Engineer: The target is a gamma-glutamylcyclotransferase family protein from Candidatus Binatus sp., possibly a single domain of it, and the binder is a nanobody.

Target sequence: MRRYGVAAVTILDNGDELLFVYGTLMNPAERVILLGRPIDASPGRIAGYARGRKRHYFIAKQADAVTDGAILEGLSARELAILDQYEEVPALYTRERIEVLAADGRKIECWIYLPTSWAKD

Starting nanobody: QGQLVESGGGLVQPGGSLRLSCADAGDNFSRYSMAWYRQAPGKERELVARILVTGLTVYADFVKGRFTISRDNAKSTLYLQMNSLKPEDTAMYYCARFLGLQGDEPYWGQGTRVTVSA

A model of the two together, with the target as the first chain:
Amino acid sequence: MRRYGVAAVTILDNGDELLFVYGTLMNPAERVILLGRPIDASPGRIAGYARGRKRHYFIAKQADAVTDGAILEGLSARELAILDQYEEVPALYTRERIEVLAADGRKIECWIYLPTSWAKD
Amino acid sequence: QGQLVESGGGLVQPGGSLRLSCADAGDNFSRYSMAWYRQAPGKERELVARILVTGLTVYADFVKGRFTISRDNAKSTLYLQMNSLKPEDTAMYYCARFLGLQGDEPYWGQGTRVTVSA
């Protein structure tokens, strides 16, 4: 089974994708509502981004900033495609790669949804 | 920045109906996902329904087809049609505005009370 990046994932894999979340998806109940199953999560942290607020919360690049969030584990490619729809990719968010610092000190590459410049208003 | 103002709450008998409205005084309403949440005394705030920019809807299991979320982008207004109301639906109902699902906290309205009792 191939991982994301330069290798294609196999059809409807049984979930080895990691997603760093910093908002509503940190709530386990929201994940069950959207995906129909519980999704395991662990604490994580990203460098170089900070939360902001105007009419809603958002995240933006800011050197020297740190943002805490959660690493969702065991997501399938199909589940990421569902989340892309809910995040209105590519109009509101883009799904990108980011290095996340896990609670145990490991550096882990995860997917992340980052707002477009329009969405940061 | 725009304020969310809920209305349409009230006292209703079991089996009755109410329509809640939420007016968004801000601009760009059509770019936001919107939701209704509720909070009964002593309980945590819980999702009732969400509607995306595309019109796709998500409902909590307890709704079981009784409620319908909708939006009118021309009027910058979100609705919740509530039918077959039960006493356990008694709660403060809050309008929420999201830009996708990554916001740390939704932008909340002040809420409107729904009381379902004989």

What is the site like?

Analyst: It combines helices, loops and a few strand residues, with aromatic, aliphatic and charged side chains. All the structures and binding outcomes here are computed rather than measured. Numbering is sequential along each chain, with no antibody scheme.

Engineer: The first round is Y32R, in the nanobody's CDR1. What happens?

Analyst: The starting design has no reliable pose, so Tyr32's partners are unknown. Predicted affinity falls. The variant cannot be placed either, leaving the cause unclear, and the start remains the incumbent, the best design so far.

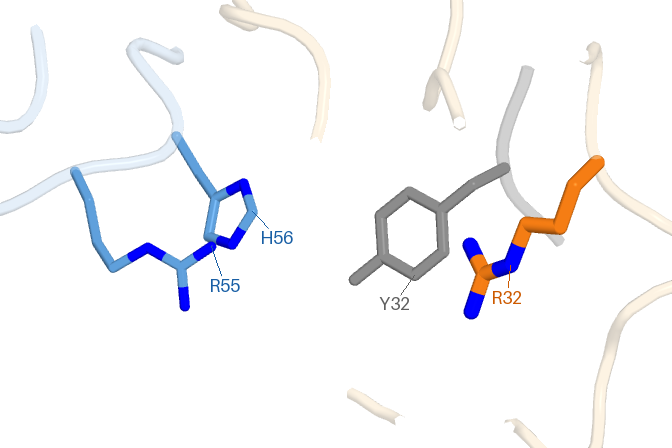
Y32R near target Arg55 and His56, with the old side chain gray, the new one orange and target residues blue. Here and below, any dashes link polar atoms that lie close in one sampled model; the discussion ignores those that don't recur across predictions.

Engineer: What about R50H, in CDR2?

Analyst: Arg50 has no assignable partners here, and predicted affinity holds about level. With neither pose settled, this says little about the position. The incumbent stays.

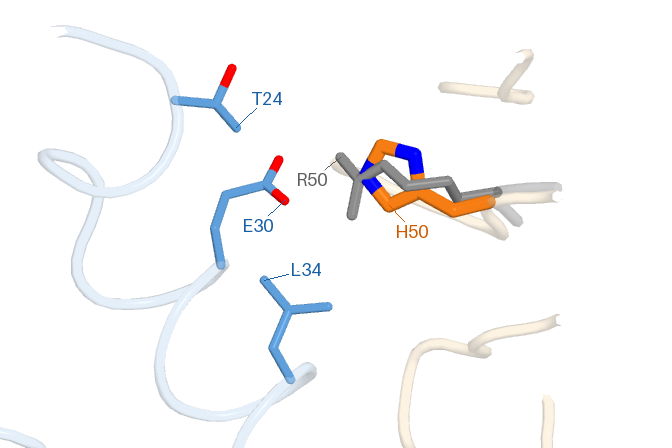
R50H with target Thr24, Glu30 and Leu34.

Engineer: And D104S, in CDR3?

Analyst: Asp104's contacts are also unknown. Removing its charge leaves predicted binding essentially unchanged and the pose unresolved, so aspartate stays.

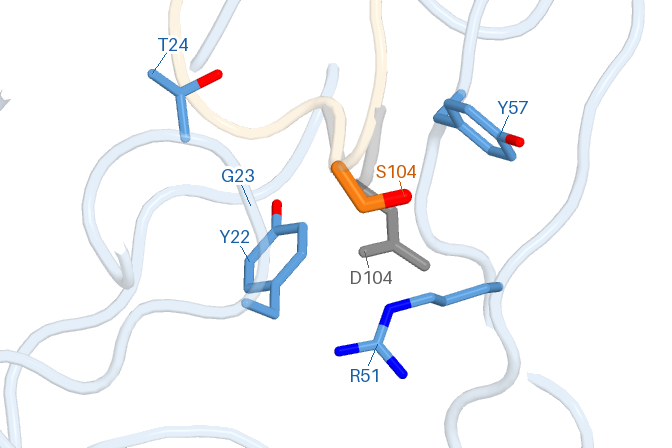
D104S with target Tyr22, Thr24 and Tyr57.

Engineer: How does L99Y fare in the same loop?

Analyst: An aromatic ring replaces Leu99, whose partners are uncertain. Predicted affinity hardly moves, no dependable pose emerges, and the mutation is dropped.

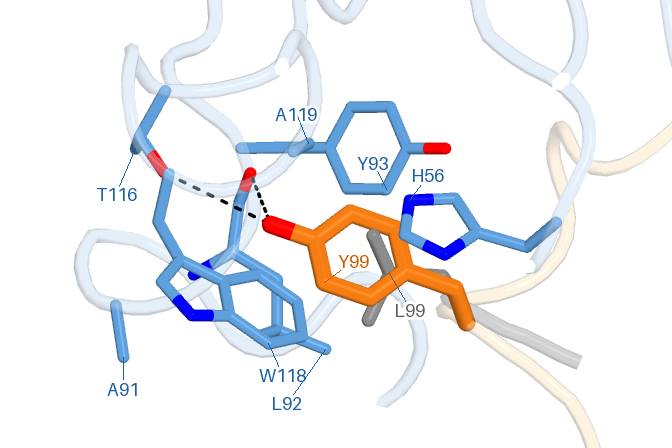
L99Y with target Leu92, Tyr93 and Trp118.

Engineer: What about G100L, next door?

Analyst: Gly100 cannot be placed against the target, and leucine is predicted to diminish binding. Added bulk or lost flexibility might be responsible, but there is no trustworthy pose to check. Glycine stays.

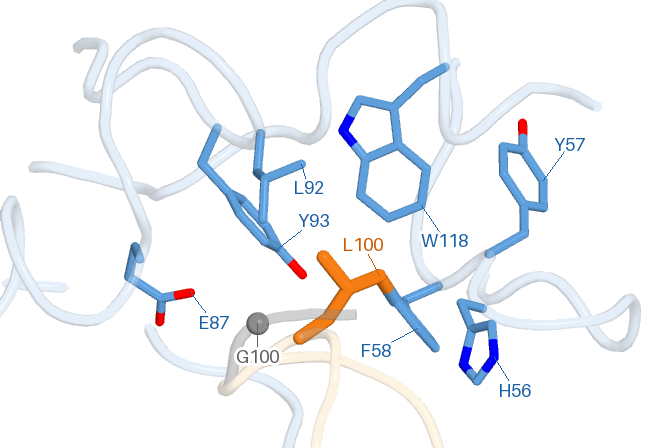
G100L with target Phe58, Leu92 and Tyr93.

Engineer: And Q102H with D104M, both in CDR3?

Analyst: Neither original residue has known contacts. Predicted affinity falls, so both mutations are discarded. The pose remains uncertain, and their effects cannot be separated.

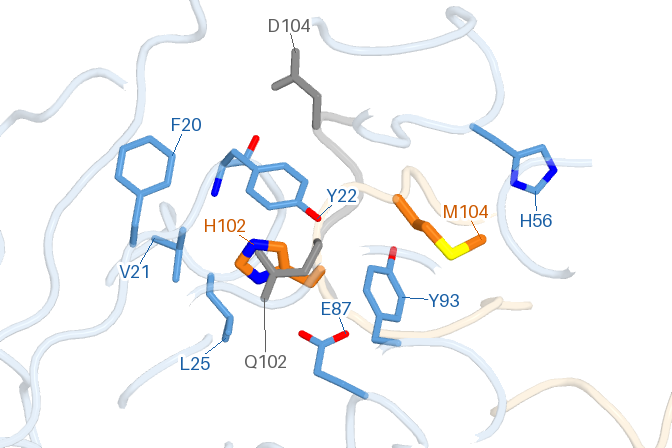
Q102H and D104M with target Tyr22, His56 and Glu87.

Engineer: What does the CDR3 pair F98Q and Q102E do?

Analyst: Phe98 and Gln102 likewise lack defined partners. The pair is predicted to boost binding and joins the incumbent, which now has a credible pose. Gln98 hydrogen-bonds to target Thr24. Glu102 lies against target Val21, Leu25 and Tyr93 and hydrogen-bonds to the backbone of Tyr22 and Gly23, while its own backbone bonds to target Glu87. These bonds may anchor CDR3 despite the two glutamates' like charges, though neither mutation can be credited alone.

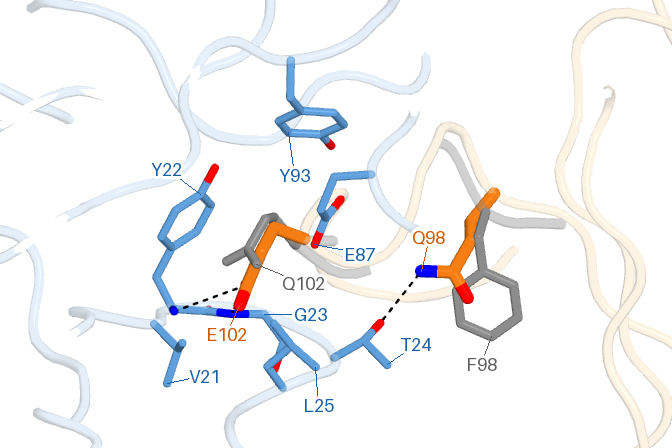
F98Q and Q102E with target Tyr22, Gly23, Thr24 and Glu87.

Engineer: How about V58L in CDR2 with L101T in CDR3?

Analyst: Val58 touches target Ile33, Leu34 and Tyr86. Leu101 rests against target Thr24, Leu34, Tyr86 and Glu87, its backbone hydrogen-bonding to Thr24 and Glu87. Predicted affinity falls sharply, and the incumbent stays. The variant has no reliable pose. Reshaping two side chains on a largely hydrophobic patch probably spoils the fit, but either could be responsible.

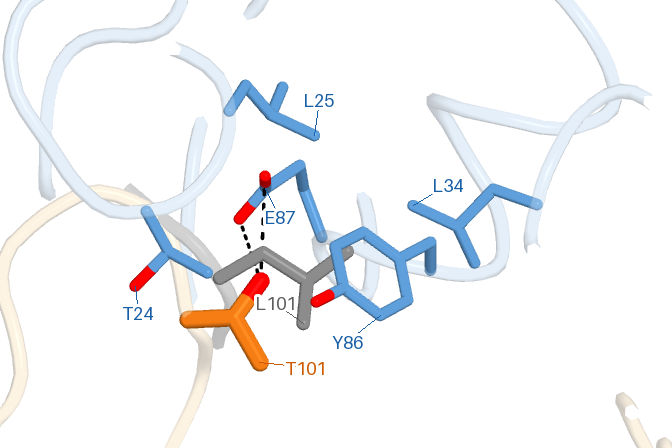
L101T with target Thr24, Leu34, Tyr86 and Glu87.

Engineer: What happens with V53R, in CDR2?

Analyst: Val53 sits against target Glu88. Predicted affinity rises, and the mutation is carried forward. Arginine keeps that contact and adds a salt bridge, so giving the acid a positive partner is the likely benefit.

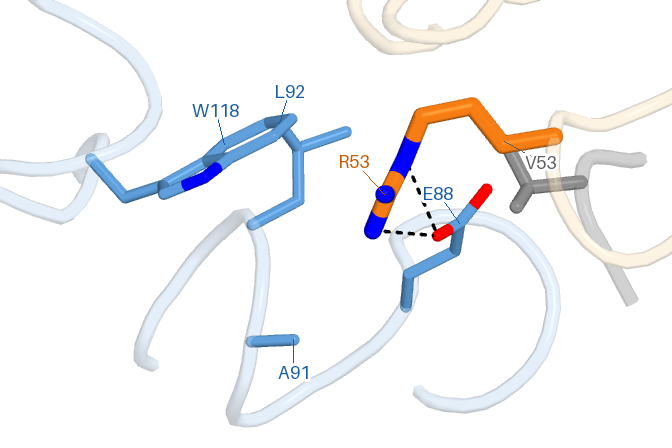
V53R with target Glu88, Leu92 and Trp118.

Engineer: And E102L?

Analyst: In this incumbent, Glu102 hydrogen-bonds to the target backbone at Tyr22, Gly23 and Leu25. Leucine is predicted to diminish binding greatly and is rejected. It still packs and bonds through its own backbone, but its side chain cannot accept hydrogen bonds, and binder Val58 and Leu101 lose contacts too. The carboxylate's bonds seem to outweigh any repulsion from target Glu87.

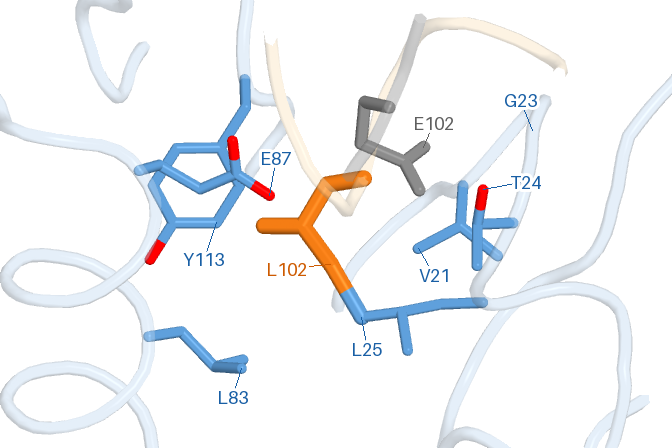
E102L with target Gly23, Leu25, Glu87 and Tyr113.

Engineer: What does R50K do?

Analyst: Arg50 now forms a salt bridge with target Glu30. Predicted affinity falls, so arginine stays. Lysine only grazes Glu30, while binder Leu101 and Asp104 lose packing against target Thr24 and Tyr57, respectively. Arginine's reach and broad charged tip apparently matter beyond charge alone.

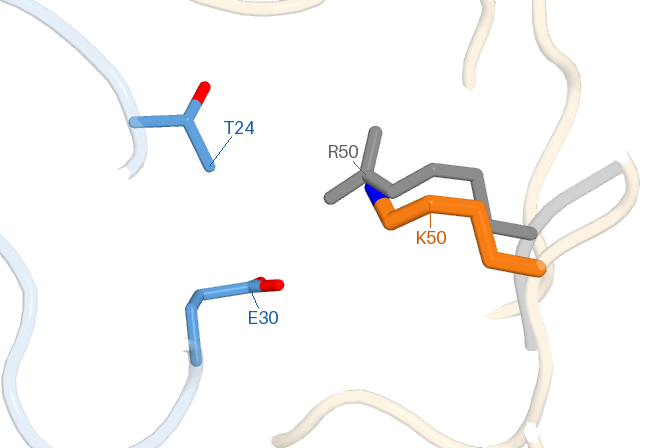
R50K with target Thr24 and Glu30.

Engineer: How about Q98S with E102R?

Analyst: Gln98 bonds to target Thr24, and Glu102 to the backbone around it. Predicted affinity falls steeply, and neither mutation is kept. The nanobody can no longer be placed reliably. Serine may be too short, and arginine is poorly suited to backbone groups that donate hydrogen bonds, but this round isolates neither effect.

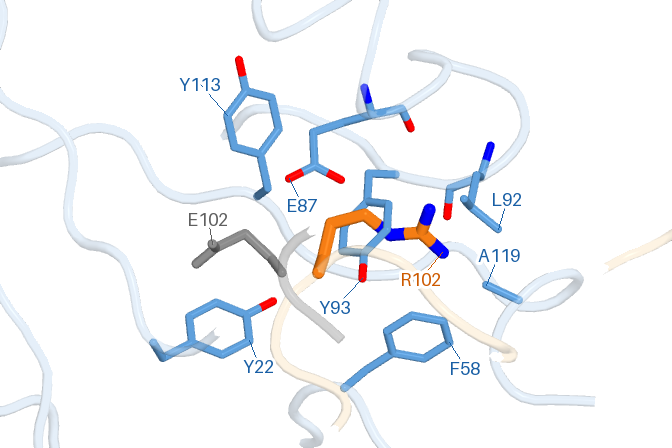
E102R laid onto the earlier design's pose, with target Tyr22, Glu87 and Tyr93.

Engineer: And R50D?

Analyst: This replaces the arginine paired with target Glu30. It is predicted to diminish binding severely, and the incumbent stands. No dependable pose remains, but turning a salt bridge into two facing acids is a plausible cause.

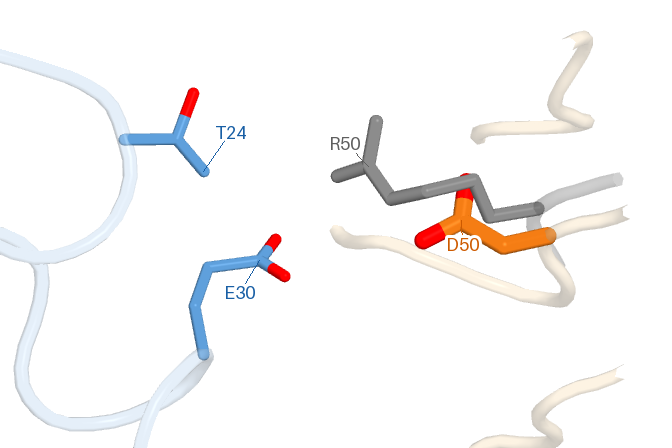
R50D with target Thr24 and Glu30.

Engineer: What about R31H in CDR1 with G100Y in CDR3?

Analyst: Arg31 leans on target Trp118 and bonds to its backbone, while Gly100 just brushes target Glu87 and Tyr93. Predicted affinity falls a long way, and both mutations are dropped. His31 makes no lasting contact. Tyr100 reaches target Phe58, Leu92, Tyr93, Pro115 and Ala119, yet neighboring Leu101 loses packing and its backbone bond to target Glu87. The ring may displace CDR3, although losing Arg31 could matter as much.

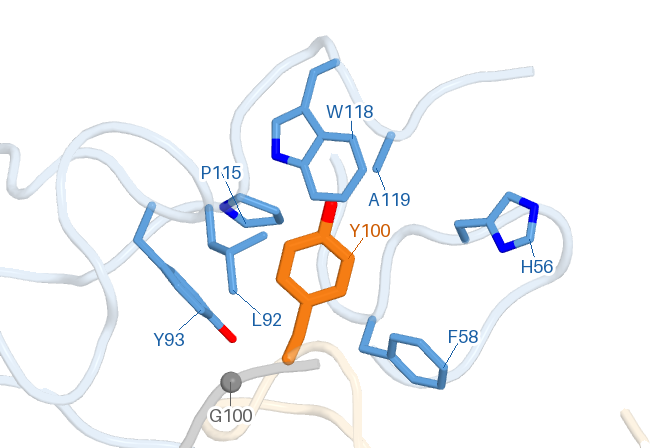
G100Y with target Phe58, Leu92, Tyr93 and Pro115.

Engineer: How does L52N fare, in CDR2?

Analyst: Leu52 rests on target Tyr86. Asparagine is predicted to boost binding and enters the incumbent. It preserves that contact and hydrogen-bonds to Tyr86's backbone. Binder Arg50 now touches Tyr86 too, and Glu102's charge is no longer close to that of target Glu87. A compact polar residue seems to suit this exposed backbone.

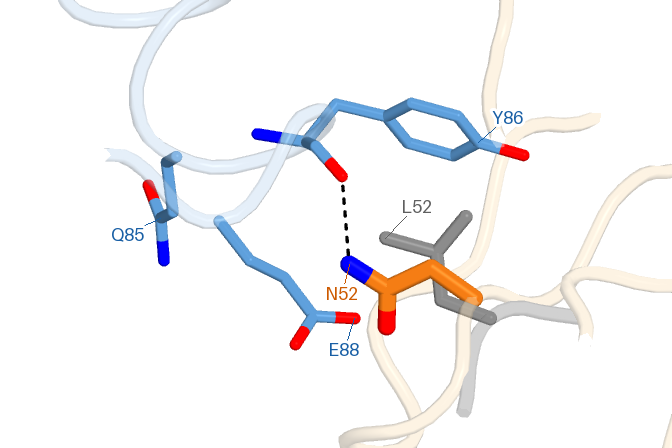
L52N with target Gln85, Tyr86 and Glu88.

Engineer: And R53K?

Analyst: Arg53 now has a salt bridge and a backbone hydrogen bond to target Glu88, and also touches target Trp118. Predicted affinity falls sharply, so arginine stays. Lysine keeps the Glu88 interactions but misses Trp118, and binder Arg50 and Asn52 let go of target Tyr86. Arginine's shape may help seat the whole loop.

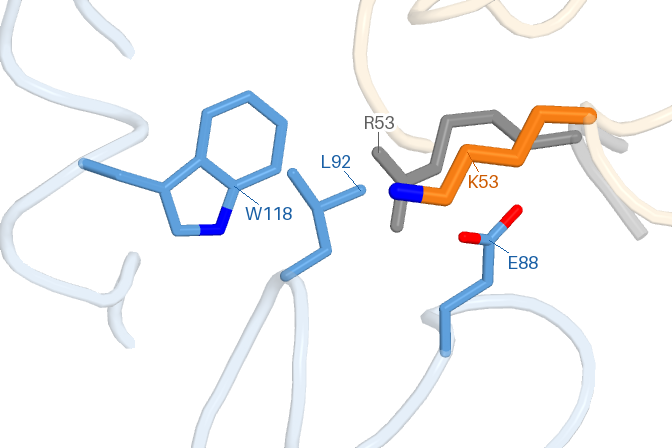
R53K with target Glu88, Leu92 and Trp118.

Engineer: What does N52T do?

Analyst: Asn52 touches target Tyr86 and bonds to its backbone. Predicted affinity is about the same, and the incumbent stays. Threonine keeps the packing without the bond, while the backbone of binder Thr57 gains a bond to Tyr86. That may compensate, suggesting some latitude among small polar residues.

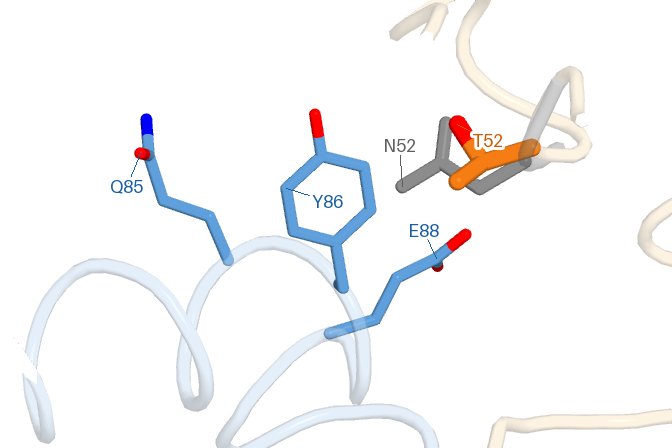
N52T with target Gln85, Tyr86 and Glu88.

Engineer: What about R50H on this incumbent?

Analyst: Arg50 pairs with target Glu30 and lies against Tyr86. This time histidine is predicted to diminish binding greatly, and it is rejected. It finds no stable partner, probably because it is shorter and mostly uncharged, and binder Asn52 loses Tyr86. The same mutation may have been neutral earlier because there was no settled interface to disrupt.

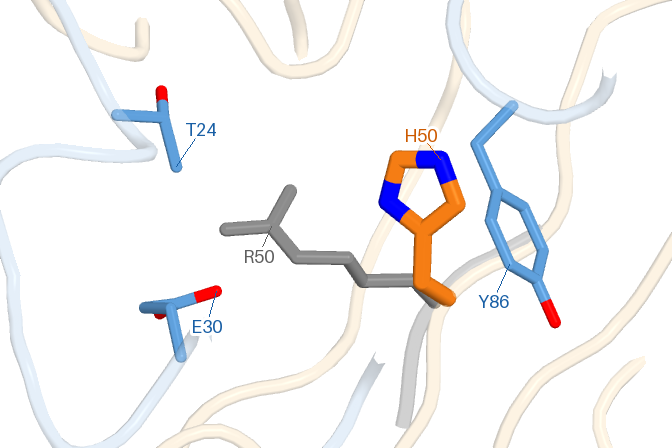
R50H with target Thr24, Glu30 and Tyr86.

Engineer: And N52R?

Analyst: Asn52 again starts with its packing and hydrogen bond at target Tyr86. Predicted affinity falls, so asparagine stays. Arginine retains both and adds a salt bridge to target Glu88, but binder Arg53 loses its backbone bond to Glu88, and Val58 loses target Leu34. The larger residue may disturb its neighbors more than its new contact repays.

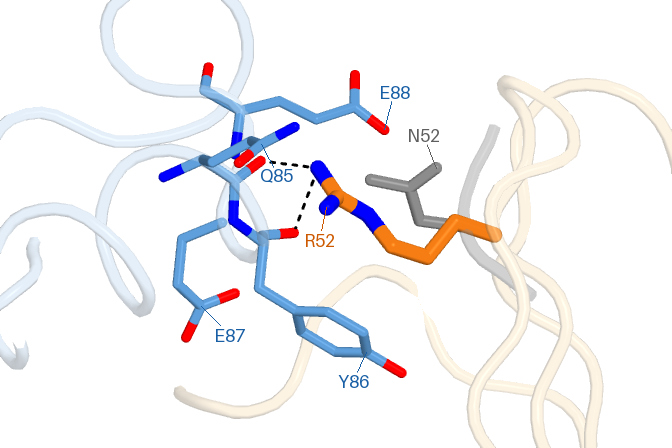
N52R with target Tyr86, Glu87 and Glu88.

Engineer: Which design is best overall?

Analyst: The one carrying L52N, V53R, F98Q and Q102E. Its predicted binding is far better than the start's, with moderate confidence in the modelled interface.

Final nanobody: QGQLVESGGGLVQPGGSLRLSCADAGDNFSRYSMAWYRQAPGKERELVARINRTGLTVYADFVKGRFTISRDNAKSTLYLQMNSLKPEDTAMYYCARQLGLEGDEPYWGQGTRVTVSA

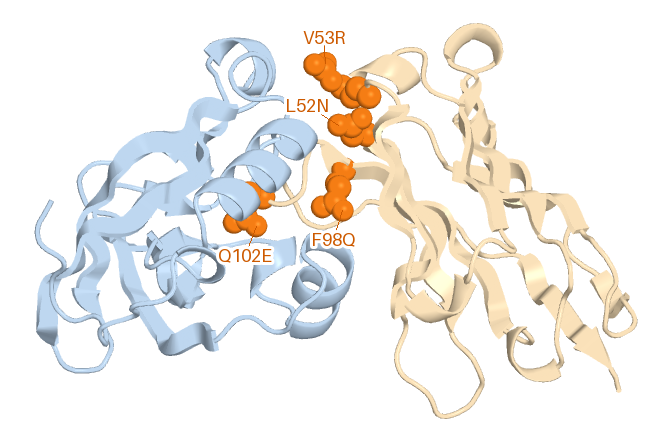
The final complex, with the target pale blue, the binder pale orange and side chains that differ from the start as orange spheres.

Engineer: So what does this target want from a binder?

Analyst: In CDR2, the predictions favor arginine at 50 and 53, facing target Glu30 and Glu88, with a small polar residue at 52, asparagine or threonine, against target Tyr86. In CDR3, they favor glutamate at 102 to accept hydrogen bonds from the target backbone at Tyr22, Gly23 and Leu25. Gln98 bonding to target Thr24, and hydrophobic Val58 and Leu101 around target Tyr86, also appear useful, though their evidence comes only from paired mutations.

The predictions disfavor lysine in place of either arginine, histidine or aspartate at 50, arginine at 52, leucine at 102 and probably bulk at 100. Keeping a charge or adding a contact does not appear to be enough when neighboring residues lose their hold.